A nanobody against a ParE-like toxin domain

The starting design is a nanobody of 121 residues that sits against a ParE-like toxin domain-containing protein from Verrucomicrobiota, using all three CDRs and a little framework. Every structure and every judgment about binding here is computed rather than measured.

Target sequence: MTIPSSGTQEFWQLYRALPLPVRMLARKNYALWSANAFHPSLHFKSIGKPNWSVRVGDHYRAVGKFTGDSFLWQWIGTHEDYNKRF

Starting nanobody: QVQLVESGGGLVQAGGSLRLSCAASGRTSGILFMGWFRQAPGKEREFVAVVAWRDGSTDYAHSVKGRFTISRDNAKNTVYLQMNSLKPEDTAVYYCAVIAYDEFGFAEEYWGQGTQVTVSS

Folding the sequences together gives this model.
């Protein structure tokens, strides 16, 4: 099954600021998430209202929320910044 | 909030079958997904199967595809896991999980207590 999704302007700004290897990994992880959001390598989970997170490698995270039957990506960044913000 | 009641676990010989059930009660109008995870001793909890509540679409872990079938009864807010061709590797505690909107409009995850499935060789 496929969950419809989009990204906020802030999400895309943060994504474009990532190093190229991390952007490539994020695109790979998005393809996995699109095919099966519950794929084990993603660790897609609730992290406190309203936020849900996935891993992008060991050192990066992406965060979003459900809206109706779809998902809105709101943030992407380092694991260190994730720990400070979330 | 959503309460989950699981049933159907037990001991079965390899090659056998079991059917798990999970009934949701409480605030069920906002259910987005229902499904099953499992955890074997010394391992992380892993995804098994999920059904989307709106359209009935499903997904499975690669290790169970073709052997396990998730189904639903929307009228009873119940999900089933038919487990066929069971292997010793399927031995685990099986957890029912729900993603549902709460009364404040936030999607949250709710978990059952788990039911043991043991597959003997």

Numbering runs sequentially along each chain, without an antibody scheme. The nanobody's CDR1 lies against the target's Met1, Ile3 and Phe66. CDR2 gathers around Met1 and reaches Asn36, Phe38 and Asp69, with framework Phe47 also resting on Phe38. CDR3 spreads over the target's Phe38, Ser46, Lys49, Pro50, Trp52, Phe66 and Gly68. Each round changes the best design so far, the parent, and is compared with it.

Round one is A52G, in CDR2, where the nanobody's Ala52 just grazes the target's Met1. The variant's predicted hold on the target is looser than the parent's. Glycine grazes Met1 too, so the contacts explain little, though losing the methyl may leave the loop more flexible. The parent stays.

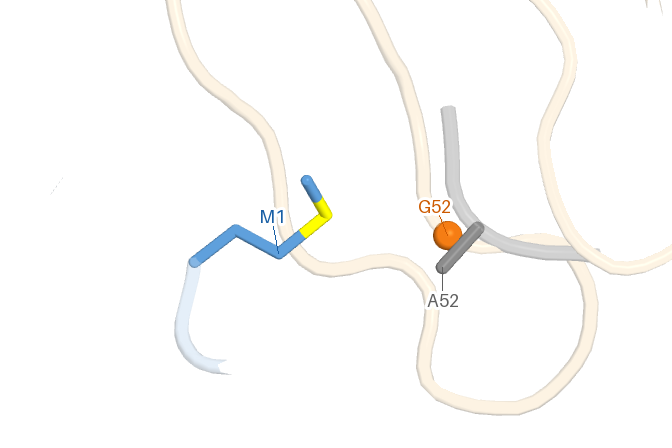
A52G beside the target's Met1, with the old side chain gray, the new one orange and target residues blue, as in all the close-ups. These views use one predicted model apiece and draw its polar contacts as dashes; the text counts only contacts that most of the models share.

Round two is I99F, in CDR3, where the nanobody's Ile99 nestles against the target's Phe38 and Trp52. Should this change be made, recognition is expected to deteriorate sharply, so it is dropped. The variant cannot be placed reliably on the target. A space that suits a compact, branched side chain probably has no room for a rigid ring.

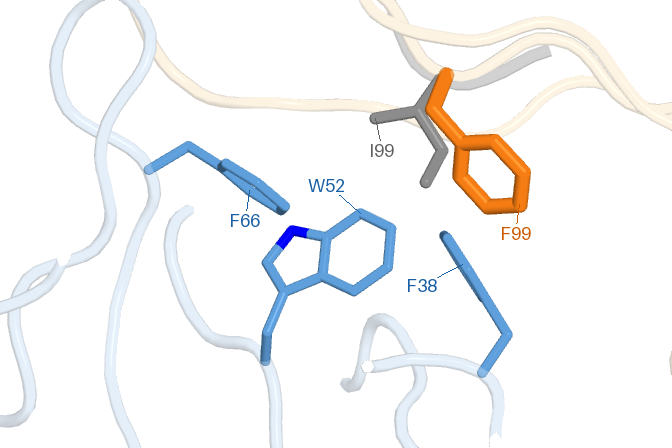
I99F laid onto the parent's pose, with the target's Phe38, Trp52 and Phe66.

Round three makes F33W in CDR1. The nanobody's Phe33 touches the target's Met1, Ile3 and Phe66. The modelled interaction loses a great deal of strength against the parent, which is retained. No trustworthy pose emerges, and the likely trouble is that the indole is too large for this hydrophobic cluster.

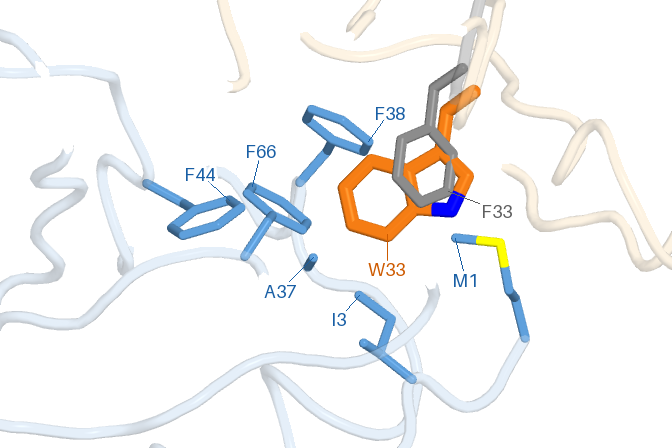
F33W among the target's Met1, Ile3, Ala37, Phe38, Phe44 and Phe66.

Round four pairs L32Q with D59V. In CDR1, Leu32 leans on the target's Phe66, while in CDR2, Asp59 hydrogen-bonds to the backbone of the target's Met1 and touches Met1 and Asn36. The predicted outcome is a large loss of binding, and neither change is kept. The pose becomes uncertain. Glutamine puts a polar group beside an aromatic ring and valine gives up a side-chain hydrogen bond, but their effects cannot be separated.

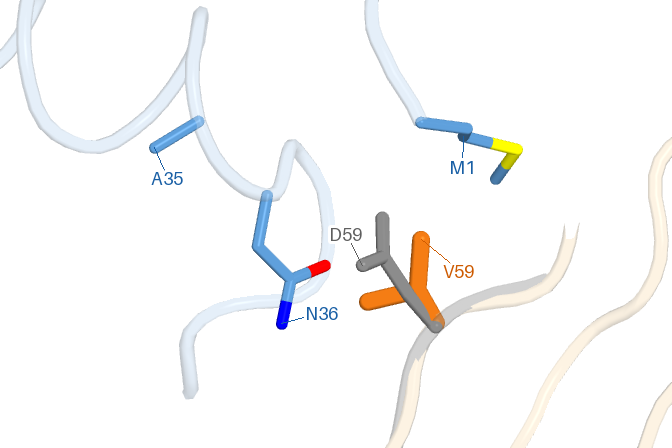
D59V laid onto the parent's pose, near the target's Met1, Ala35 and Asn36.

Round five combines R54Q and D102A. Arg54 in CDR2 forms a salt bridge with the target's Asp69, and Asp102 in CDR3 forms one with its Lys49. With both changes, the nanobody is predicted to bind much more loosely, so the parent stands. There is no dependable complex to inspect. Removing both charge pairs is a plausible cause, though we cannot say which matters more.

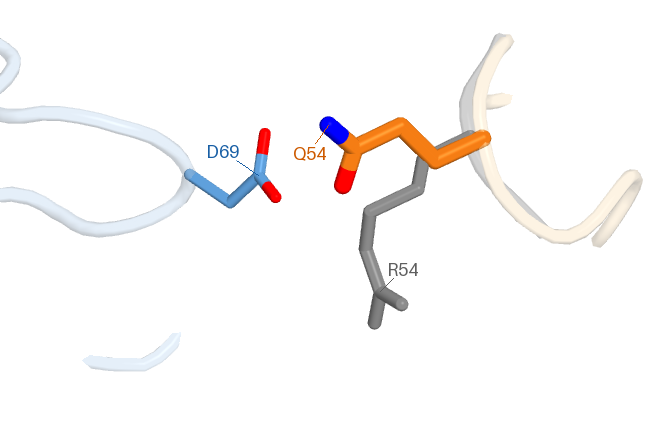
R54Q laid onto the parent's pose, opposite the target's Asp69.

Round six tries F33Y, on the CDR1 ring that meets the target's Met1, Ile3 and Phe66. The computed hold is neither firmer nor looser than the parent's. Tyrosine keeps Met1 and Ile3 but loses Phe66, which the nanobody's Ile99 now touches. A single six-membered ring seems to fit with or without a hydroxyl, and Phe33 stays.

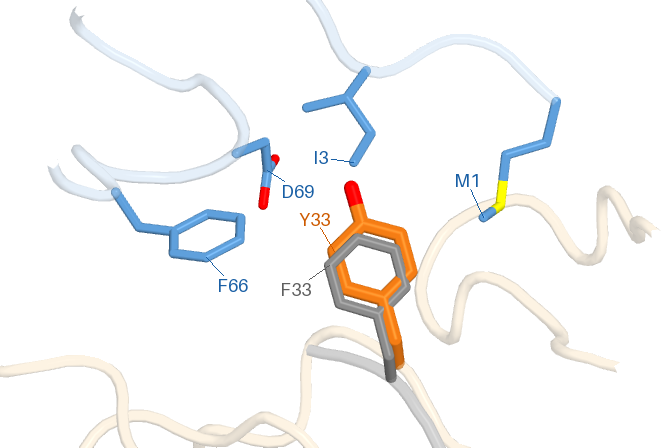
F33Y with the target's Met1, Ile3, Phe66 and Asp69.

Round seven is T58W, in CDR2, where Thr58 only brushes the target's Met1. With this change, recognition is expected to improve, and the variant becomes the parent. Trp58 makes a backbone-to-backbone hydrogen bond with Met1. Since that bond does not involve the indole, the side chain may act indirectly, by settling this stretch of CDR2 against the target's N-terminus.

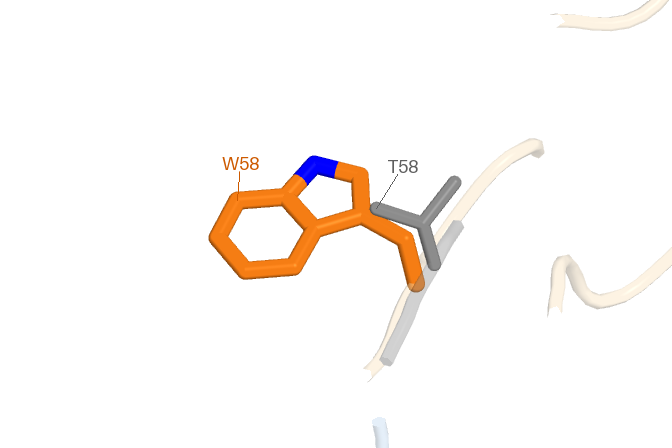
T58W, with no target residue close enough to be drawn.

Round eight makes E108R in CDR3. The nanobody's Glu108 lies against the target's Lys49. The interaction is predicted to lose strength against the parent, and the change is set aside. Arginine brings a positive charge close to the lysine, so repulsion probably replaces a favorable pairing.

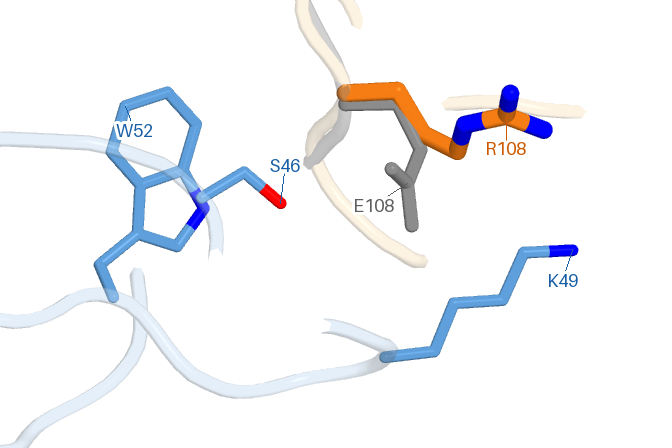
E108R near the target's Ser46, Lys49 and Trp52.

Round nine is D59Y, replacing the CDR2 aspartate that touches the target's Met1 and Asn36 and hydrogen-bonds to the Met1 backbone. The computed outcome is a loss of binding, so the parent is unchanged. Tyrosine reaches Asn36 but no longer meets Met1. The ring may be the wrong shape to lie against both.

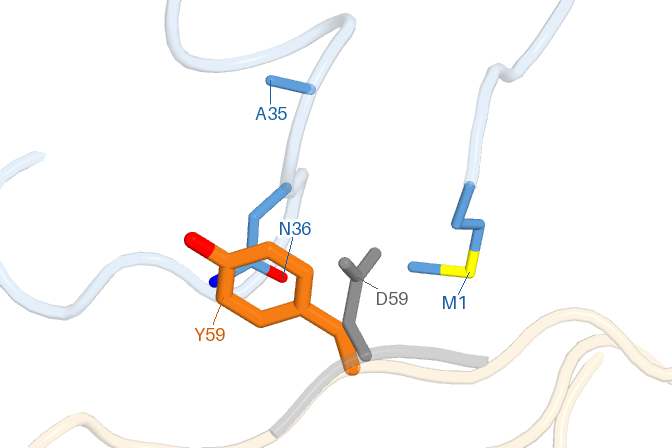
D59Y beside the target's Met1, Ala35 and Asn36.

Round ten tests S57V, at a small CDR2 residue that rests against the target's Met1. The resulting nanobody is expected to bind far more loosely, and Ser57 is kept. The prediction settles on no convincing arrangement. A branched side chain may crowd Met1 or distort the loop, or the serine hydroxyl may be missed.

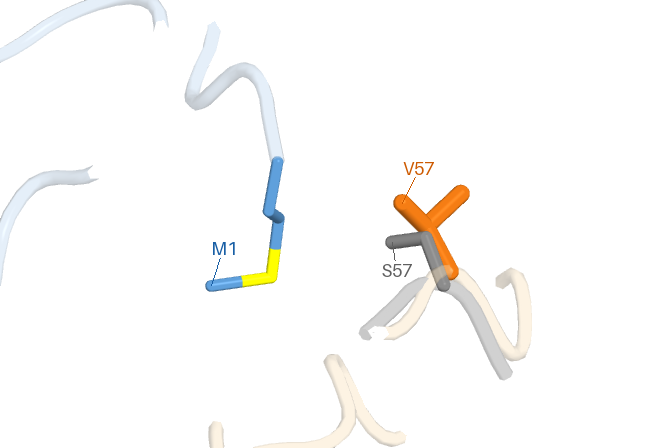
S57V next to the target's Met1.

Round eleven shortens a CDR3 acid with E109D. In the parent, Glu109 touches the target's Ser46 and hydrogen-bonds to its backbone. The variant's modelled hold is firmer, and it takes over as parent, carrying T58W along. Asp109 gives up Ser46 and lies against the target's Trp52. The shorter side chain may fit more comfortably while keeping the charge, although the contacts alone do not explain why that outweighs a lost hydrogen bond.

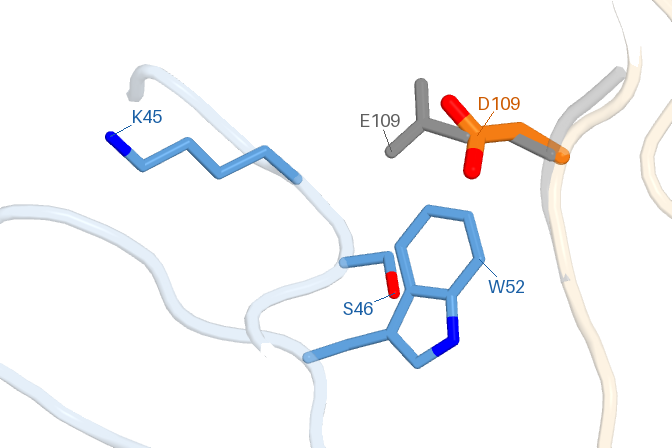
E109D with the target's Lys45, Ser46 and Trp52.

Round twelve is F106I, in CDR3, where Phe106 covers the target's Lys49 and Pro50. Should it be made, recognition is predicted to continue essentially unaltered. Isoleucine covers the same residues, which suggests that the proline ring and the lysine's carbon chain need a hydrophobic partner, aromatic or otherwise. With nothing gained, Phe106 remains.

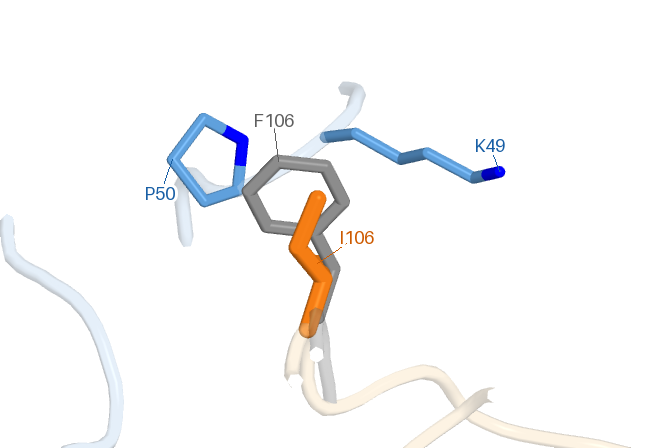
F106I against the target's Lys49 and Pro50.

Round thirteen brings A52F and S57Y together in CDR2. In the current parent, Ala52 and Ser57 both contact the target's Met1. The computed interaction loses much of the parent's strength, and both changes are discarded. No credible pose is found. Two large rings probably overfill the space around Met1, though either alone might be responsible.

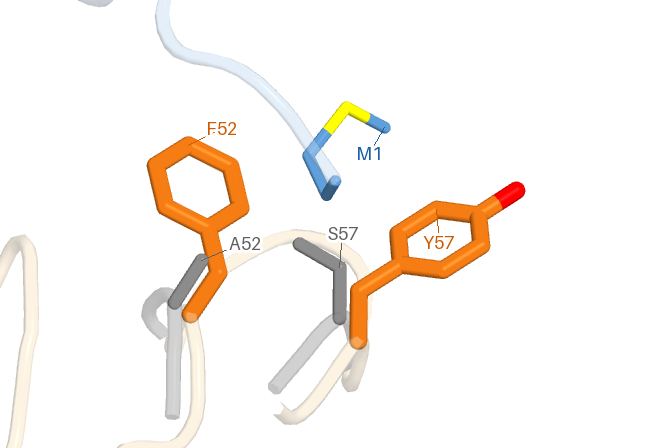
A52F and S57Y around the target's Met1.

Round fourteen pairs L32F with Y101R. Leu32 in CDR1 touches the target's Phe66. Tyr101 in CDR3 now lies against the target's Phe66 and Gly68 and hydrogen-bonds to the backbone from Phe66 through Gly68. The expected outcome is a severe loss of binding, so the parent carries on. The model cannot dock the variant with any assurance. Arginine may fail to reproduce the tyrosine's fit, or phenylalanine may crowd Phe66, and this round cannot distinguish the two.

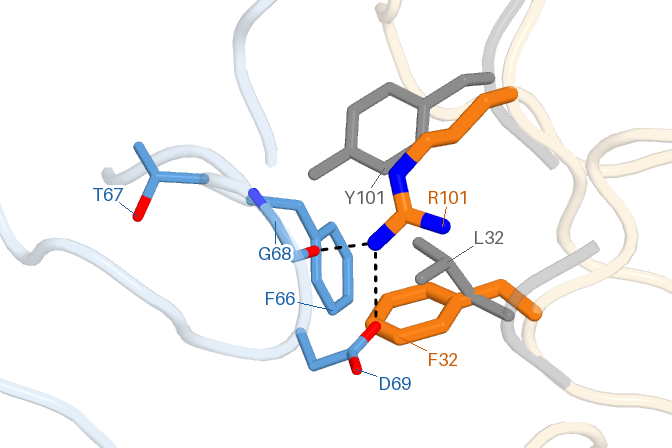
Y101R and L32F with the target's Phe66, Thr67, Gly68 and Asp69.

Round fifteen combines D59I and F104S. Asp59 in CDR2 still touches the target's Met1 and Asn36 and bonds to the Met1 backbone, while Phe104 in CDR3 only skims the target's Lys49. Once these changes are adopted, the nanobody is predicted to bind more tightly, and both enter the parent. Ile59 loses the hydrogen bond but, unlike tyrosine, keeps both neighbors. Ser104 makes no lasting contact with the target. Hydrophobic contact with methionine could help, as could removing a little-used ring, and neither change can take the credit alone. The aspartate's hydrogen bond does appear dispensable here, which weakens it as an explanation for round four.

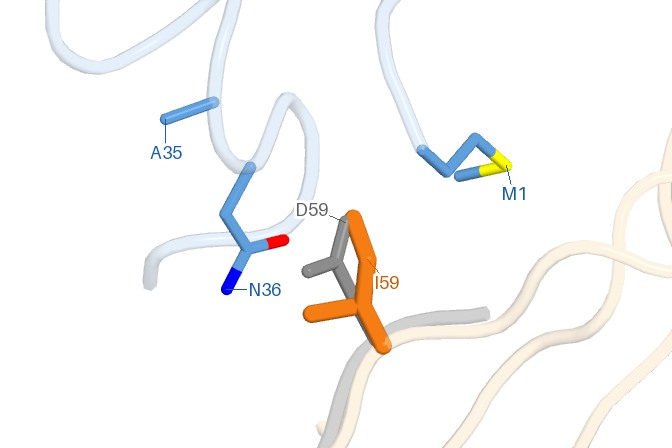
D59I beside the target's Met1, Ala35 and Asn36.

Round sixteen joins S57V with D109S. Ser57 in CDR2 meets the target's Met1, and Asp109 in CDR3 meets its Trp52. The predicted hold is much looser than the parent's, and neither change goes forward. Val57 still contacts Met1, Ser109 hardly reaches Trp52, and the nanobody's Phe33 and Phe37 pick up contacts with the target's Phe38, hinting at a shifted fit. S57V was costly by itself in an earlier parent, so the loss cannot simply be assigned to position 109.

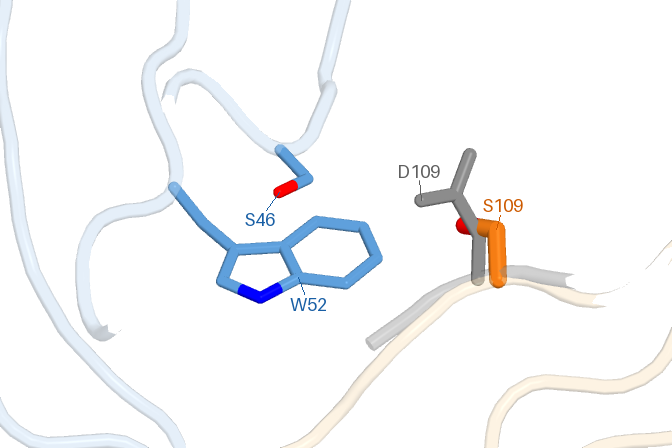
D109S near the target's Ser46 and Trp52.

Round seventeen makes F33H and E108Y. Phe33 in CDR1 sits among the target's Met1, Ile3 and Phe66, and Glu108 in CDR3 touches its Lys49 and now hydrogen-bonds to its Ser46. With these changes, recognition is expected to deteriorate badly, and the parent is kept. The variant has no well-defined position on the target. Histidine makes a hydrophobic cluster more polar and tyrosine removes an acid beside the lysine, so either or both could be to blame.

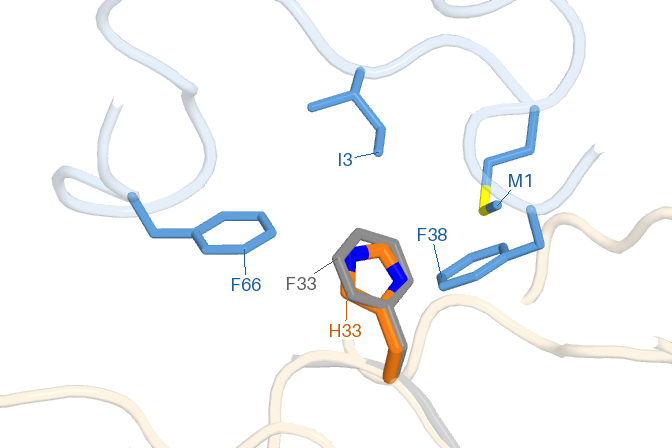
F33H laid onto the parent's pose, with the target's Met1, Ile3, Phe38 and Phe66.

The best design overall comes from round fifteen and carries T58W, D59I, F104S and E109D. It is predicted to bind far better than the starting design, and its interface is modelled with confidence.

Final nanobody: QVQLVESGGGLVQAGGSLRLSCAASGRTSGILFMGWFRQAPGKEREFVAVVAWRDGSWIYAHSVKGRFTISRDNAKNTVYLQMNSLKPEDTAVYYCAVIAYDESGFAEDYWGQGTQVTVSS

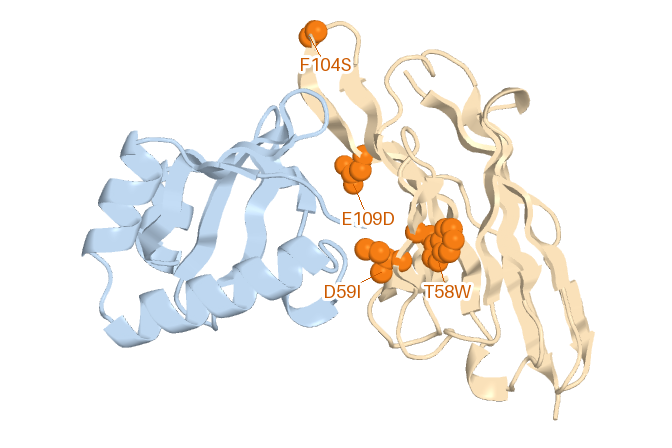
The whole final complex, with the target pale blue, the nanobody pale orange and the side chains that differ from the start as orange spheres.

For this target, the predictions favor closely fitted hydrophobic side chains over its Met1, Ile3, Phe38, Trp52 and Phe66. On the nanobody, that means phenylalanine or tyrosine at 33 and isoleucine at 99, supported by Leu32, Phe47 and Val50. Around the target's Met1 they favor small residues, Ala52 and Ser57, along with Trp58, although its backbone hydrogen bond is not evident in the final model. Ile59 is favored together with Ser104. Position 106 takes either phenylalanine or isoleucine over the target's Lys49 and Pro50.

The preferred polar arrangement puts the nanobody's Arg54 opposite the target's Asp69, Asp102 and Glu108 beside its Lys49, and the short acid Asp109 by its Trp52. Tyr101 bonds to the target's backbone at Thr67 and Gly68, and the backbone of Ala107 bonds to its Trp52. The evidence for Leu32, Arg54, Tyr101 and Asp102 is less direct, since they were changed only in pairs, and Phe47, Val50 and Ala107 were never varied. The predictions argue against tryptophan at 33, phenylalanine at 99, glycine at 52, valine at 57, tyrosine at 59, paired aromatics at 52 and 57, removing both salt bridges, and a positive charge at 108 facing the target's Lys49.